# A minibinder against COG2929

The target is COG2929 from uncultured Candidatus Thioglobus sp.

Target sequence: MDNFEYDIEKSQANKVKHSLDFEQAKLLWDDAYVIELSSKQTQGKDRFLLLGKIKHRHYTAIITYRGTNIRIISVRSSRKNEVKFYESNRFRQEV

Starting binder: EEEQEVDVRIIRRDEDDDGEITFTFRLRARRNSDGTITLRLIELKVEVDDDDDDDEDGETFYLSPRKNGKDVLDIIKSLINDD

Folding the sequences together gives this model.
């Protein structure tokens, strides 16, 4: 089981802005096809971009790792081109 | 056979969102003995300019290489098509 952390006020603001709080965002980790990109190519990475799907909607999240904990920084609905990337890459990953 | 490095940059701006996203595919191209070309993805760089974050500048993210060059072309084709 993954351990998550986040700023409660940021989670509430996110729900107002994007209709998803960070508790709900945990469902992205149930997506077997979630895509994770690193902010750095080498050691010392800070942030990661997650492209994932909850039910019928695509979301883009920014996270960081704190030891074994996952810190959710932000989450928003994916842009059209992020959805295209996710769906095209998803079929490739099933191999 | 020698490989050549090719960068393919795809810039997209969503009409409903003022944000811009740039995909840069760094590829190695090898000409095969039968005349076909094999593409291998070395690095995918994704730059996201999103005003919904509190950051003023775009952020850059990288995807580590995967093995299948055919899937790279399908991804690029999907990104350049307007539907």
């Amino acid at each position: 089981m993954d351990n998550f952390e986040y700023d409660i006020e940021k989670s509430q603001a996110n729900k107002v802005k994007h209709s998803l709080d960070f508790e709900q965002a945990k469902l992205l980790w149930d997506d077997a096809y979630v895509i994770e990109l690193s902010s750095k190519q080498t050691q010392g990475k800070d942030r990661f971009l997650l492209l994932g799907k909850i039910k019928h909607r695509h979301y883009t999240a920014i996270i960081t790792y704190r030891g074994t904990n996952i810190r959710i920084i932000s989450v928003r609905s994916s842009r059209k081109n992020e959805v295209k990337f996710y769906e095209s890459n998803r079929f490739r990953q099933e191999v | 056979e020698e490989e050549q490095e090719v960068d393919v940059r795809i810039i997209r701006r969503d009409e409903d969102d003022d944000g811009e996203i740039t995909f840069t595919f760094r590829l190695r191209a090898r000409r095969n003995s039968d005349g076909t070309i094999t593409l291998r993805l070395i690095e995918l760089k994704v730059e996201v300019d999103d005003d919904d974050d509190d950051d003023e500048d775009g952020e850059t993210f990288y995807l580590s290489p995967r093995k299948n060059g055919k899937d790279v072309l399908d991804i690029i084709k999907s990104l350049i098509n307007d539907d």

All structures and binding effects here are computed estimates, which only experiments could confirm.

## The binder's strands and acidic loops

Trial 1 makes R12L in the starting binder, the first incumbent (the best design so far). Binder R12 rests against target N81. The substitution has essentially no effect on predicted binding and is not kept. Leucine makes no steady contact, so the arginine's contribution seems dispensable here.

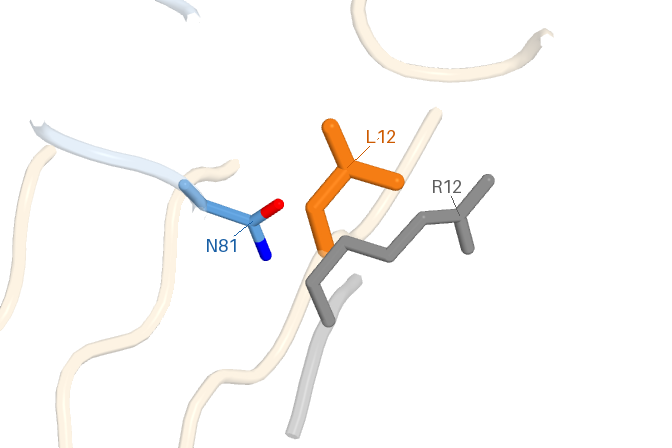
R12L near target N81, with the old side chain gray, the new one orange and target residues blue. These views use one predicted model apiece and draw its polar contacts as dashes; the text goes by what most predictions agree on, which may be fewer bonds.

Trial 2 pairs L44F with D50T. Binder L44 lies against target F85, and D50 forms salt bridges with target R76 and R79. Once both are introduced, the design becomes a weaker predicted binder, with no reliable pose. Either added bulk or lost charge could be responsible.

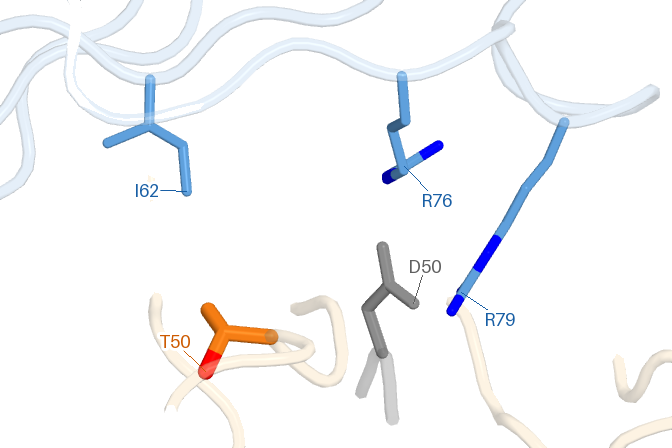
D50T, laid onto the earlier pose, with target I62, R76 and R79.

Trial 3 combines R12L, D17Q, D55W and F61I. Binder R12 touches target N81, D17 and D55 pair with target R79 and R47, and F61 nestles among target L37, S38, S39, R47, F48 and L49. With these in place, predicted binding falls sharply, and the placement is uncertain. Removing two salt bridges and a well-surrounded ring may be too much together.

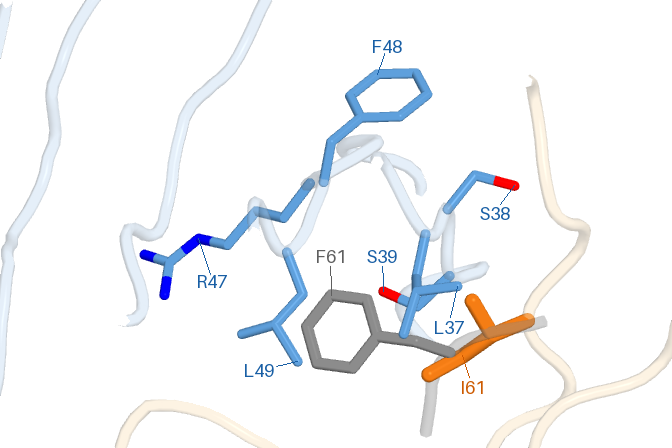
F61I among target L37, S38, S39, R47, F48 and L49.

Trial 4 makes L44Y and I75M. Both original residues contact target F85, and I75 also reaches target S88 and N89. The variant is predicted to be a weaker binder than the incumbent and has no dependable pose. Tyrosine may crowd F85, but the two effects cannot be separated.

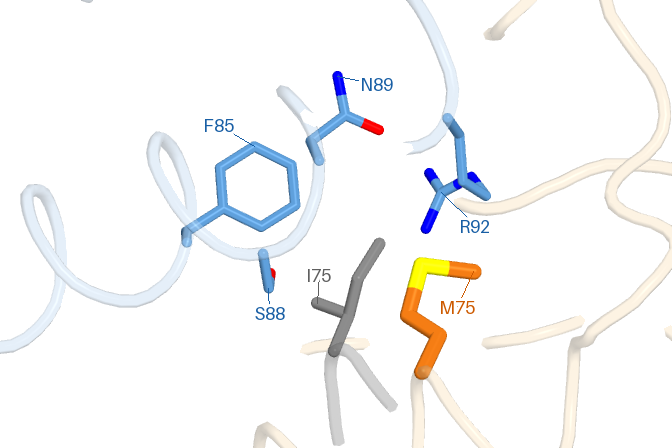
I75M beside target F85, S88, N89 and R92.

Trial 5 brings R12Q, V46E, F61L and Y62R. Binder R12 touches target N81, V46 and F61 cover target L37, and Y62 shares a backbone hydrogen bond with target S38. Together, the substitutions greatly impair predicted binding, leaving the pose unresolved. A charge beside L37 and the loss of the F61 ring plausibly spoil a hydrophobic patch.

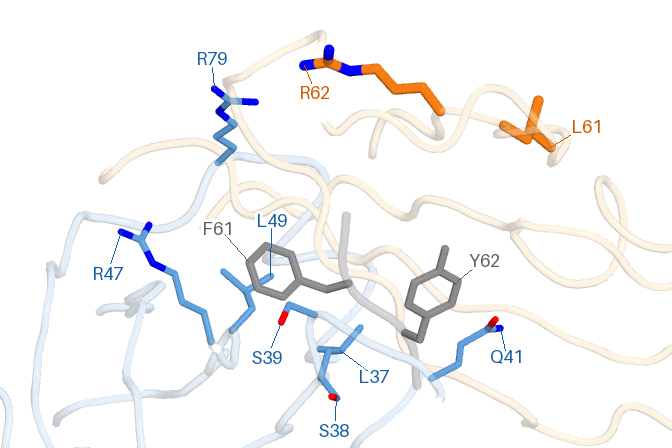
F61L and Y62R, laid onto the earlier pose, near target L37, S38, S39 and L49.

Trial 6 makes E43H, F61H, L63A and D82S. Binder F61 and L63 both meet target L37, while E43 has no steady partner and D82 only grazes target K84. The design becomes a much weaker predicted binder and cannot be placed reliably. Polar histidine and small alanine probably cover the patch poorly, though neither is tested alone.

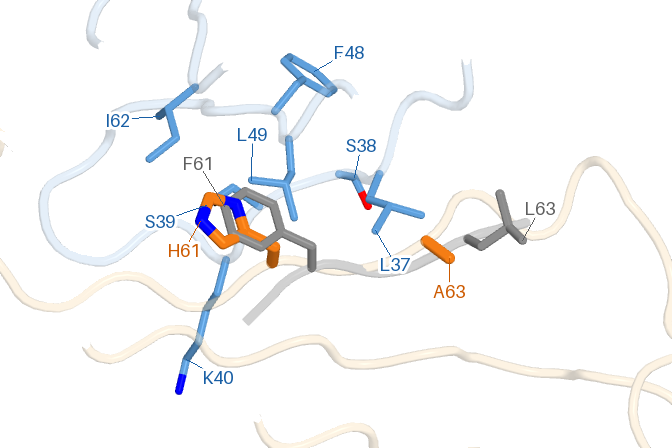
F61H and L63A near target L37, S38, F48 and L49.

## The binder's helix and the surrounding contacts

Trial 7 combines R12Y, D53E, I75T and N81P. Binder R12 touches target N81, D53 brushes target I62 and S74, I75 lies against target F85, S88 and N89, and the backbone of binder N81 bonds to target K84. Predicted binding falls, and no clear pose emerges. Threonine offers F85 less nonpolar surface and proline constrains the backbone, so either might contribute.

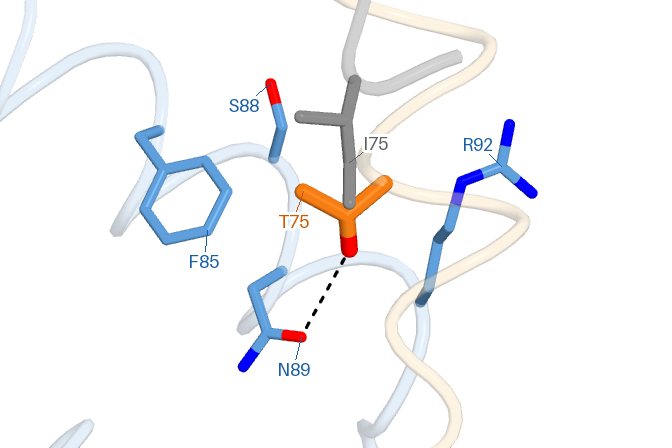
I75T beside target F85, S88, N89 and R92.

Trial 8 makes S78Y in the binder's helix, where serine hydrogen-bonds to target S88. The variant is a stronger predicted binder and becomes the incumbent. Tyrosine lies against target K84 and S88. Its broad ring likely covers enough of the target's helix to outweigh the lost hydrogen bond.

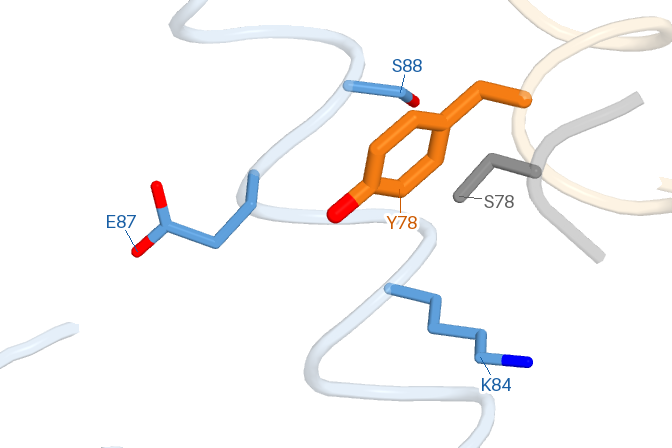
S78Y with target K84, E87 and S88.

Trial 9 pairs D14Y with G19E. Binder D14 contacts target R79 and hydrogen-bonds to target K80 and N81, while G19 skims R79. The pair severely impairs predicted binding, and the pose is indeterminate. The loop may need aspartate's compact hydrogen-bonding group, glycine's flexibility, or both.

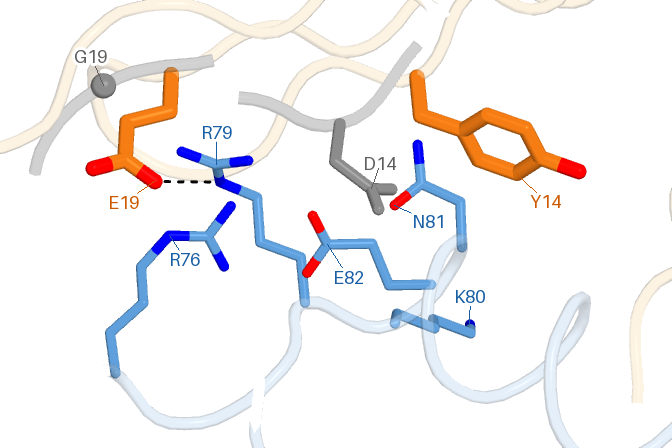
D14Y and G19E near target R79, K80 and N81.

Trial 10 makes D71N at a binder loop position that only brushes target R92. The design is predicted to bind neither more tightly nor more weakly, so the incumbent stays. Asparagine keeps the same glancing contact, suggesting that the charge matters little in this pose.

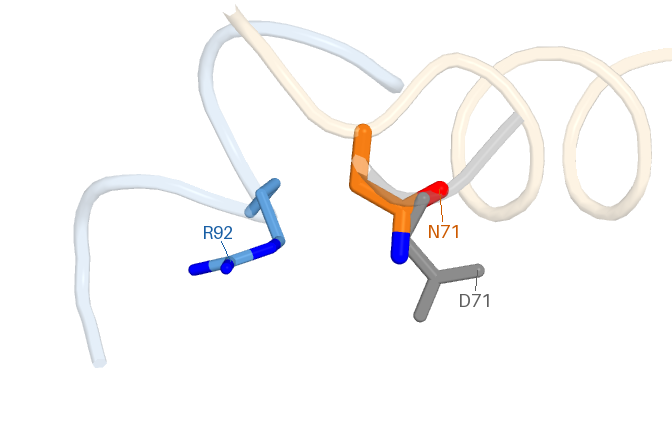
D71N beside target R92.

Trial 11 makes V46F, where the binder's valine sits against target L37 and L49. With phenylalanine in place, predicted binding falls steeply, and no trustworthy pose remains. The side chain is still hydrophobic, so the likely problem is a ring too large for the space.

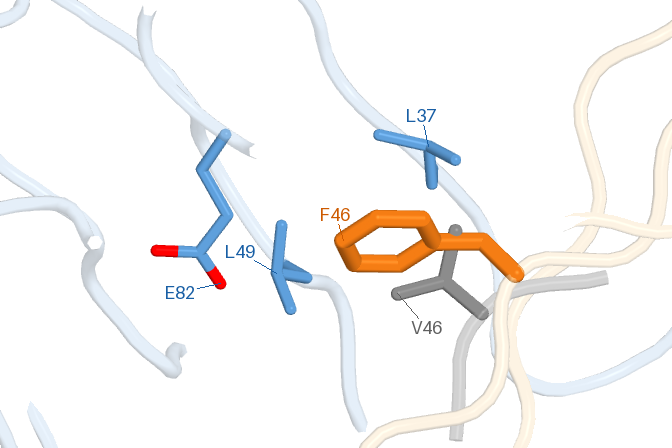
V46F with target L37, L49 and E82.

Trial 12 pairs L44W with N81D. Binder L44 meets target F85, and binder N81 lightly touches target K84. The variant is a far weaker predicted binder, of uncertain placement. Every aromatic tried at position 44 has now accompanied a loss, which suggests limited room, although each came with a second substitution.

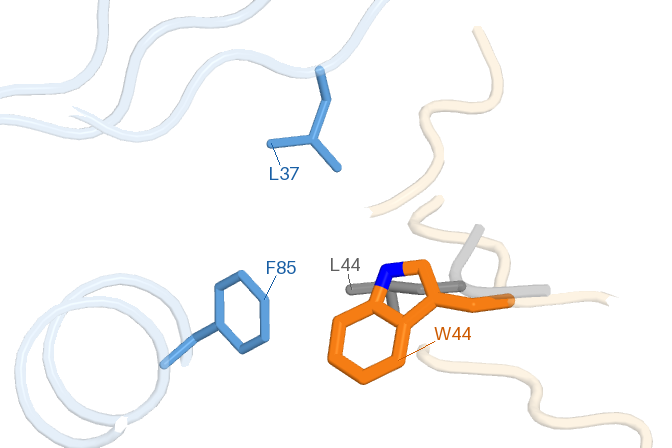
L44W, laid onto the earlier pose, with target L37 and F85.

Trial 13 combines L63Q, K70T, L73T and I75M. Binder L63 touches target L37 and I75 touches target F85, while K70 and L73 have no steady partners. The set greatly improves predicted binding, and all four are carried forward. Q63 keeps the L37 contact, M75 reaches both F85 and target S88, and neither threonine makes steady contact.

Flexible methionine may fit the target's helix better, and removing K70 may ease repulsion from a positively charged surface. No single substitution can be credited, especially since I75M also appeared in the weaker variant of trial 4.

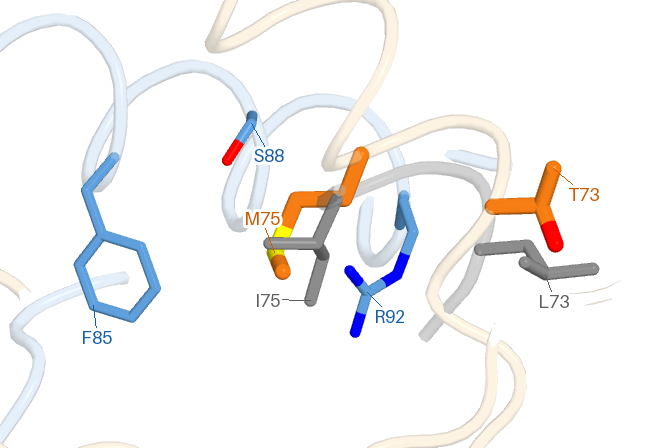
I75M and L73T with target F85, S88 and R92.

## The strand ends and connecting loops

Trial 14 makes R13P in the binder's first strand, where arginine grazes target N81. Once proline is introduced, the design becomes a much weaker predicted binder. P13 has no steady contact, and its neighbours R12 and D14 lose hydrogen bonds to target N81 and K80, respectively. Proline probably distorts the backbone that positions them.

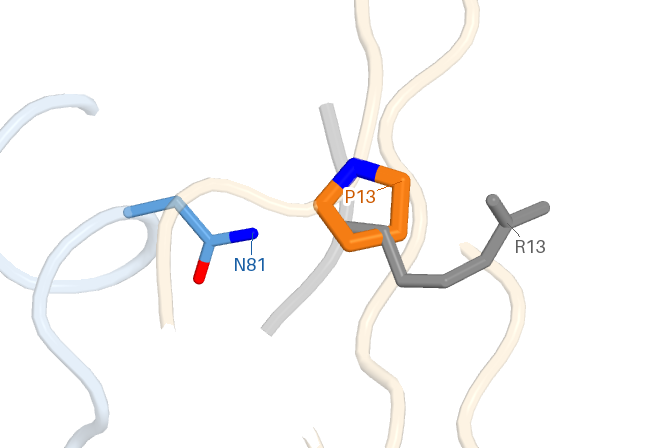
R13P near target N81.

Trial 15 pairs V48I with D51V. Binder V48 rests against target L49, and D51 just reaches target K17. Predicted binding rises, making this the incumbent. The pose shifts: I48 keeps the L49 contact, while V51 meets target I62 and makes a backbone hydrogen bond to target R76. Binder V46 also gains target F85, though D14 loses several contacts. Extending the hydrophobic patch may explain the pair's benefit.

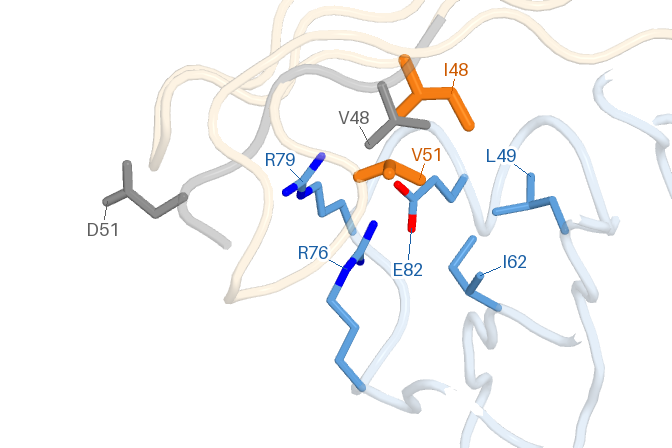
D51V and V48I, with the old binder laid onto the new pose, near target L49, I62 and R76.

Trial 16 returns to D71N. Binder D71 now lies against target Q93, and their backbones share a hydrogen bond. This time the variant is a far weaker predicted binder. N71 merely brushes target R92, and binder K67 and V72 lose their contacts with that arginine. Aspartate may help hold the loop in its newer arrangement, which would explain why the same substitution was harmless in trial 10.

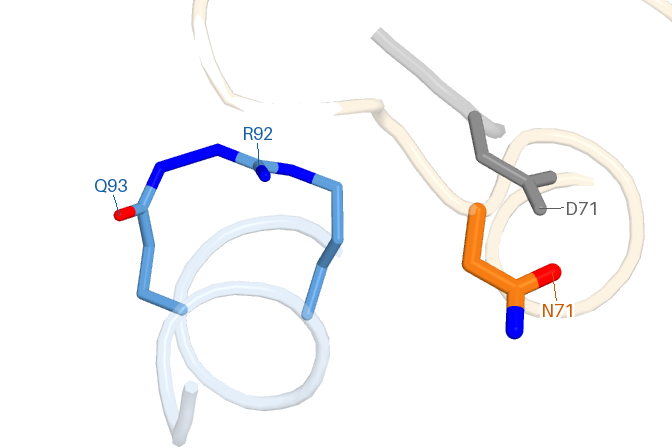
D71N with target R92 and Q93.

Trial 17 makes D50I, where the binder's backbone hydrogen-bonds to target R79. The substitution impairs predicted binding. Isoleucine only skims target L49, I62, R76, R79 and E82, and both it and binder D49 lose the backbone bonds to R79. Aspartate probably suits this arginine-rich spot, in keeping with the loss in trial 2, which included D50T.

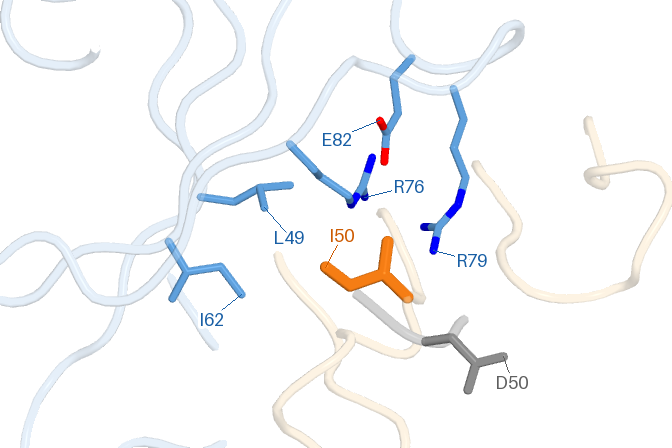
D50I among target L49, I62, R76, R79 and E82.

Trial 18 makes D17T at a binder loop position in faint contact with target R79. The design becomes a much weaker predicted binder. Threonine has no steady partner, and distant binder residues Q63 and K67 lose target R92. The local contacts do not explain so large an effect.

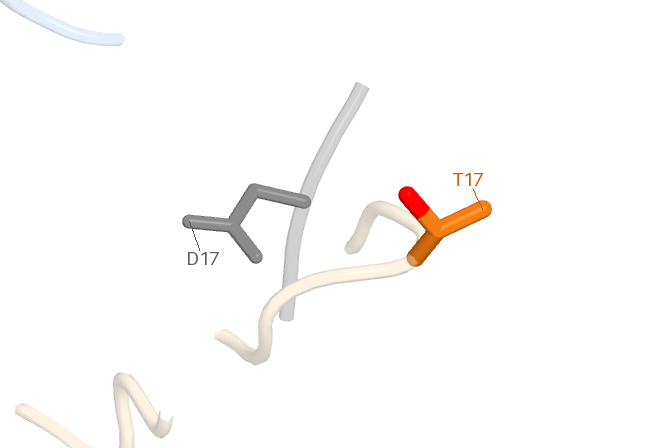
D17T, with the old binder laid onto the new pose and no target residue close enough to draw.

Trial 19 makes K67L, where the binder's lysine lies against target R92. Predicted binding stays about level, and the incumbent is retained. Leucine keeps the contact, suggesting that it depends more on side-chain carbons than on charge.

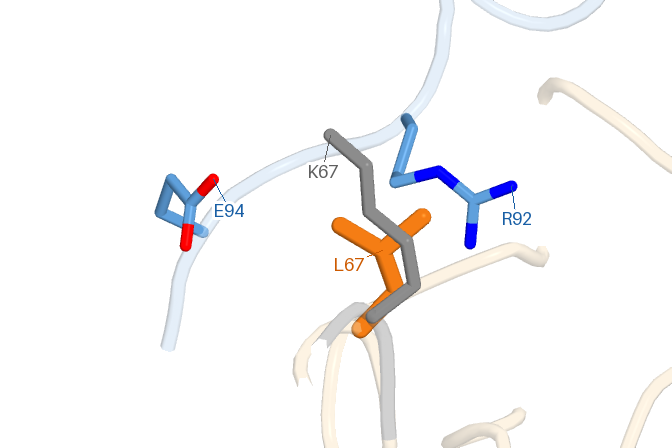
K67L with target R92 and E94.

## The whole interface

The best design is the incumbent from trial 15, carrying V48I, D51V, L63Q, K70T, L73T, I75M and S78Y. It is predicted to bind far better than the starting binder, with a confidently modelled interface.

Final binder: EEEQEVDVRIIRRDEDDDGEITFTFRLRARRNSDGTITLRLIELKVEIDDVDDDDEDGETFYQSPRKNGTDVTDMIKYLINDD

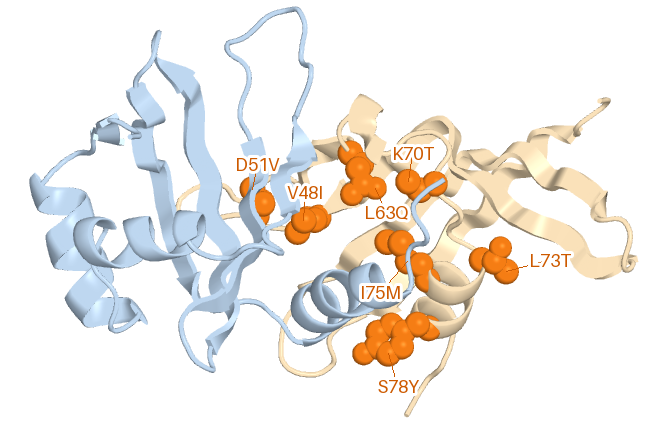
The final complex, with the target pale blue, the binder pale orange and side chains that differ from the start as orange spheres.

The predictions favor closely fitted hydrophobic cover over target L37, L49 and I62, supplied by binder V46, I48, V51 and the ring of F61. Along the target's helix, they favor F23, L44 and M75 against F85, and a broad tyrosine at position 78 against K84, E87, S88 and F91. Of these, only Y78 and V46 are backed by single substitutions.

Around that core, the modelled binder sets D52 and E59 against target R47, D53 against K17 and D54 against K10. Backbone hydrogen bonds join binder D49 and D50 to target R79, V51 to R76, Y62 to S38 and D71 to Q93. In the final arrangement, the predictions favor keeping aspartate at binder positions 17, 50 and 71, while 67 accepts lysine or leucine. They argue against a ring at 46 and proline at 13 and, less directly, against aromatics at 44 or replacing F61.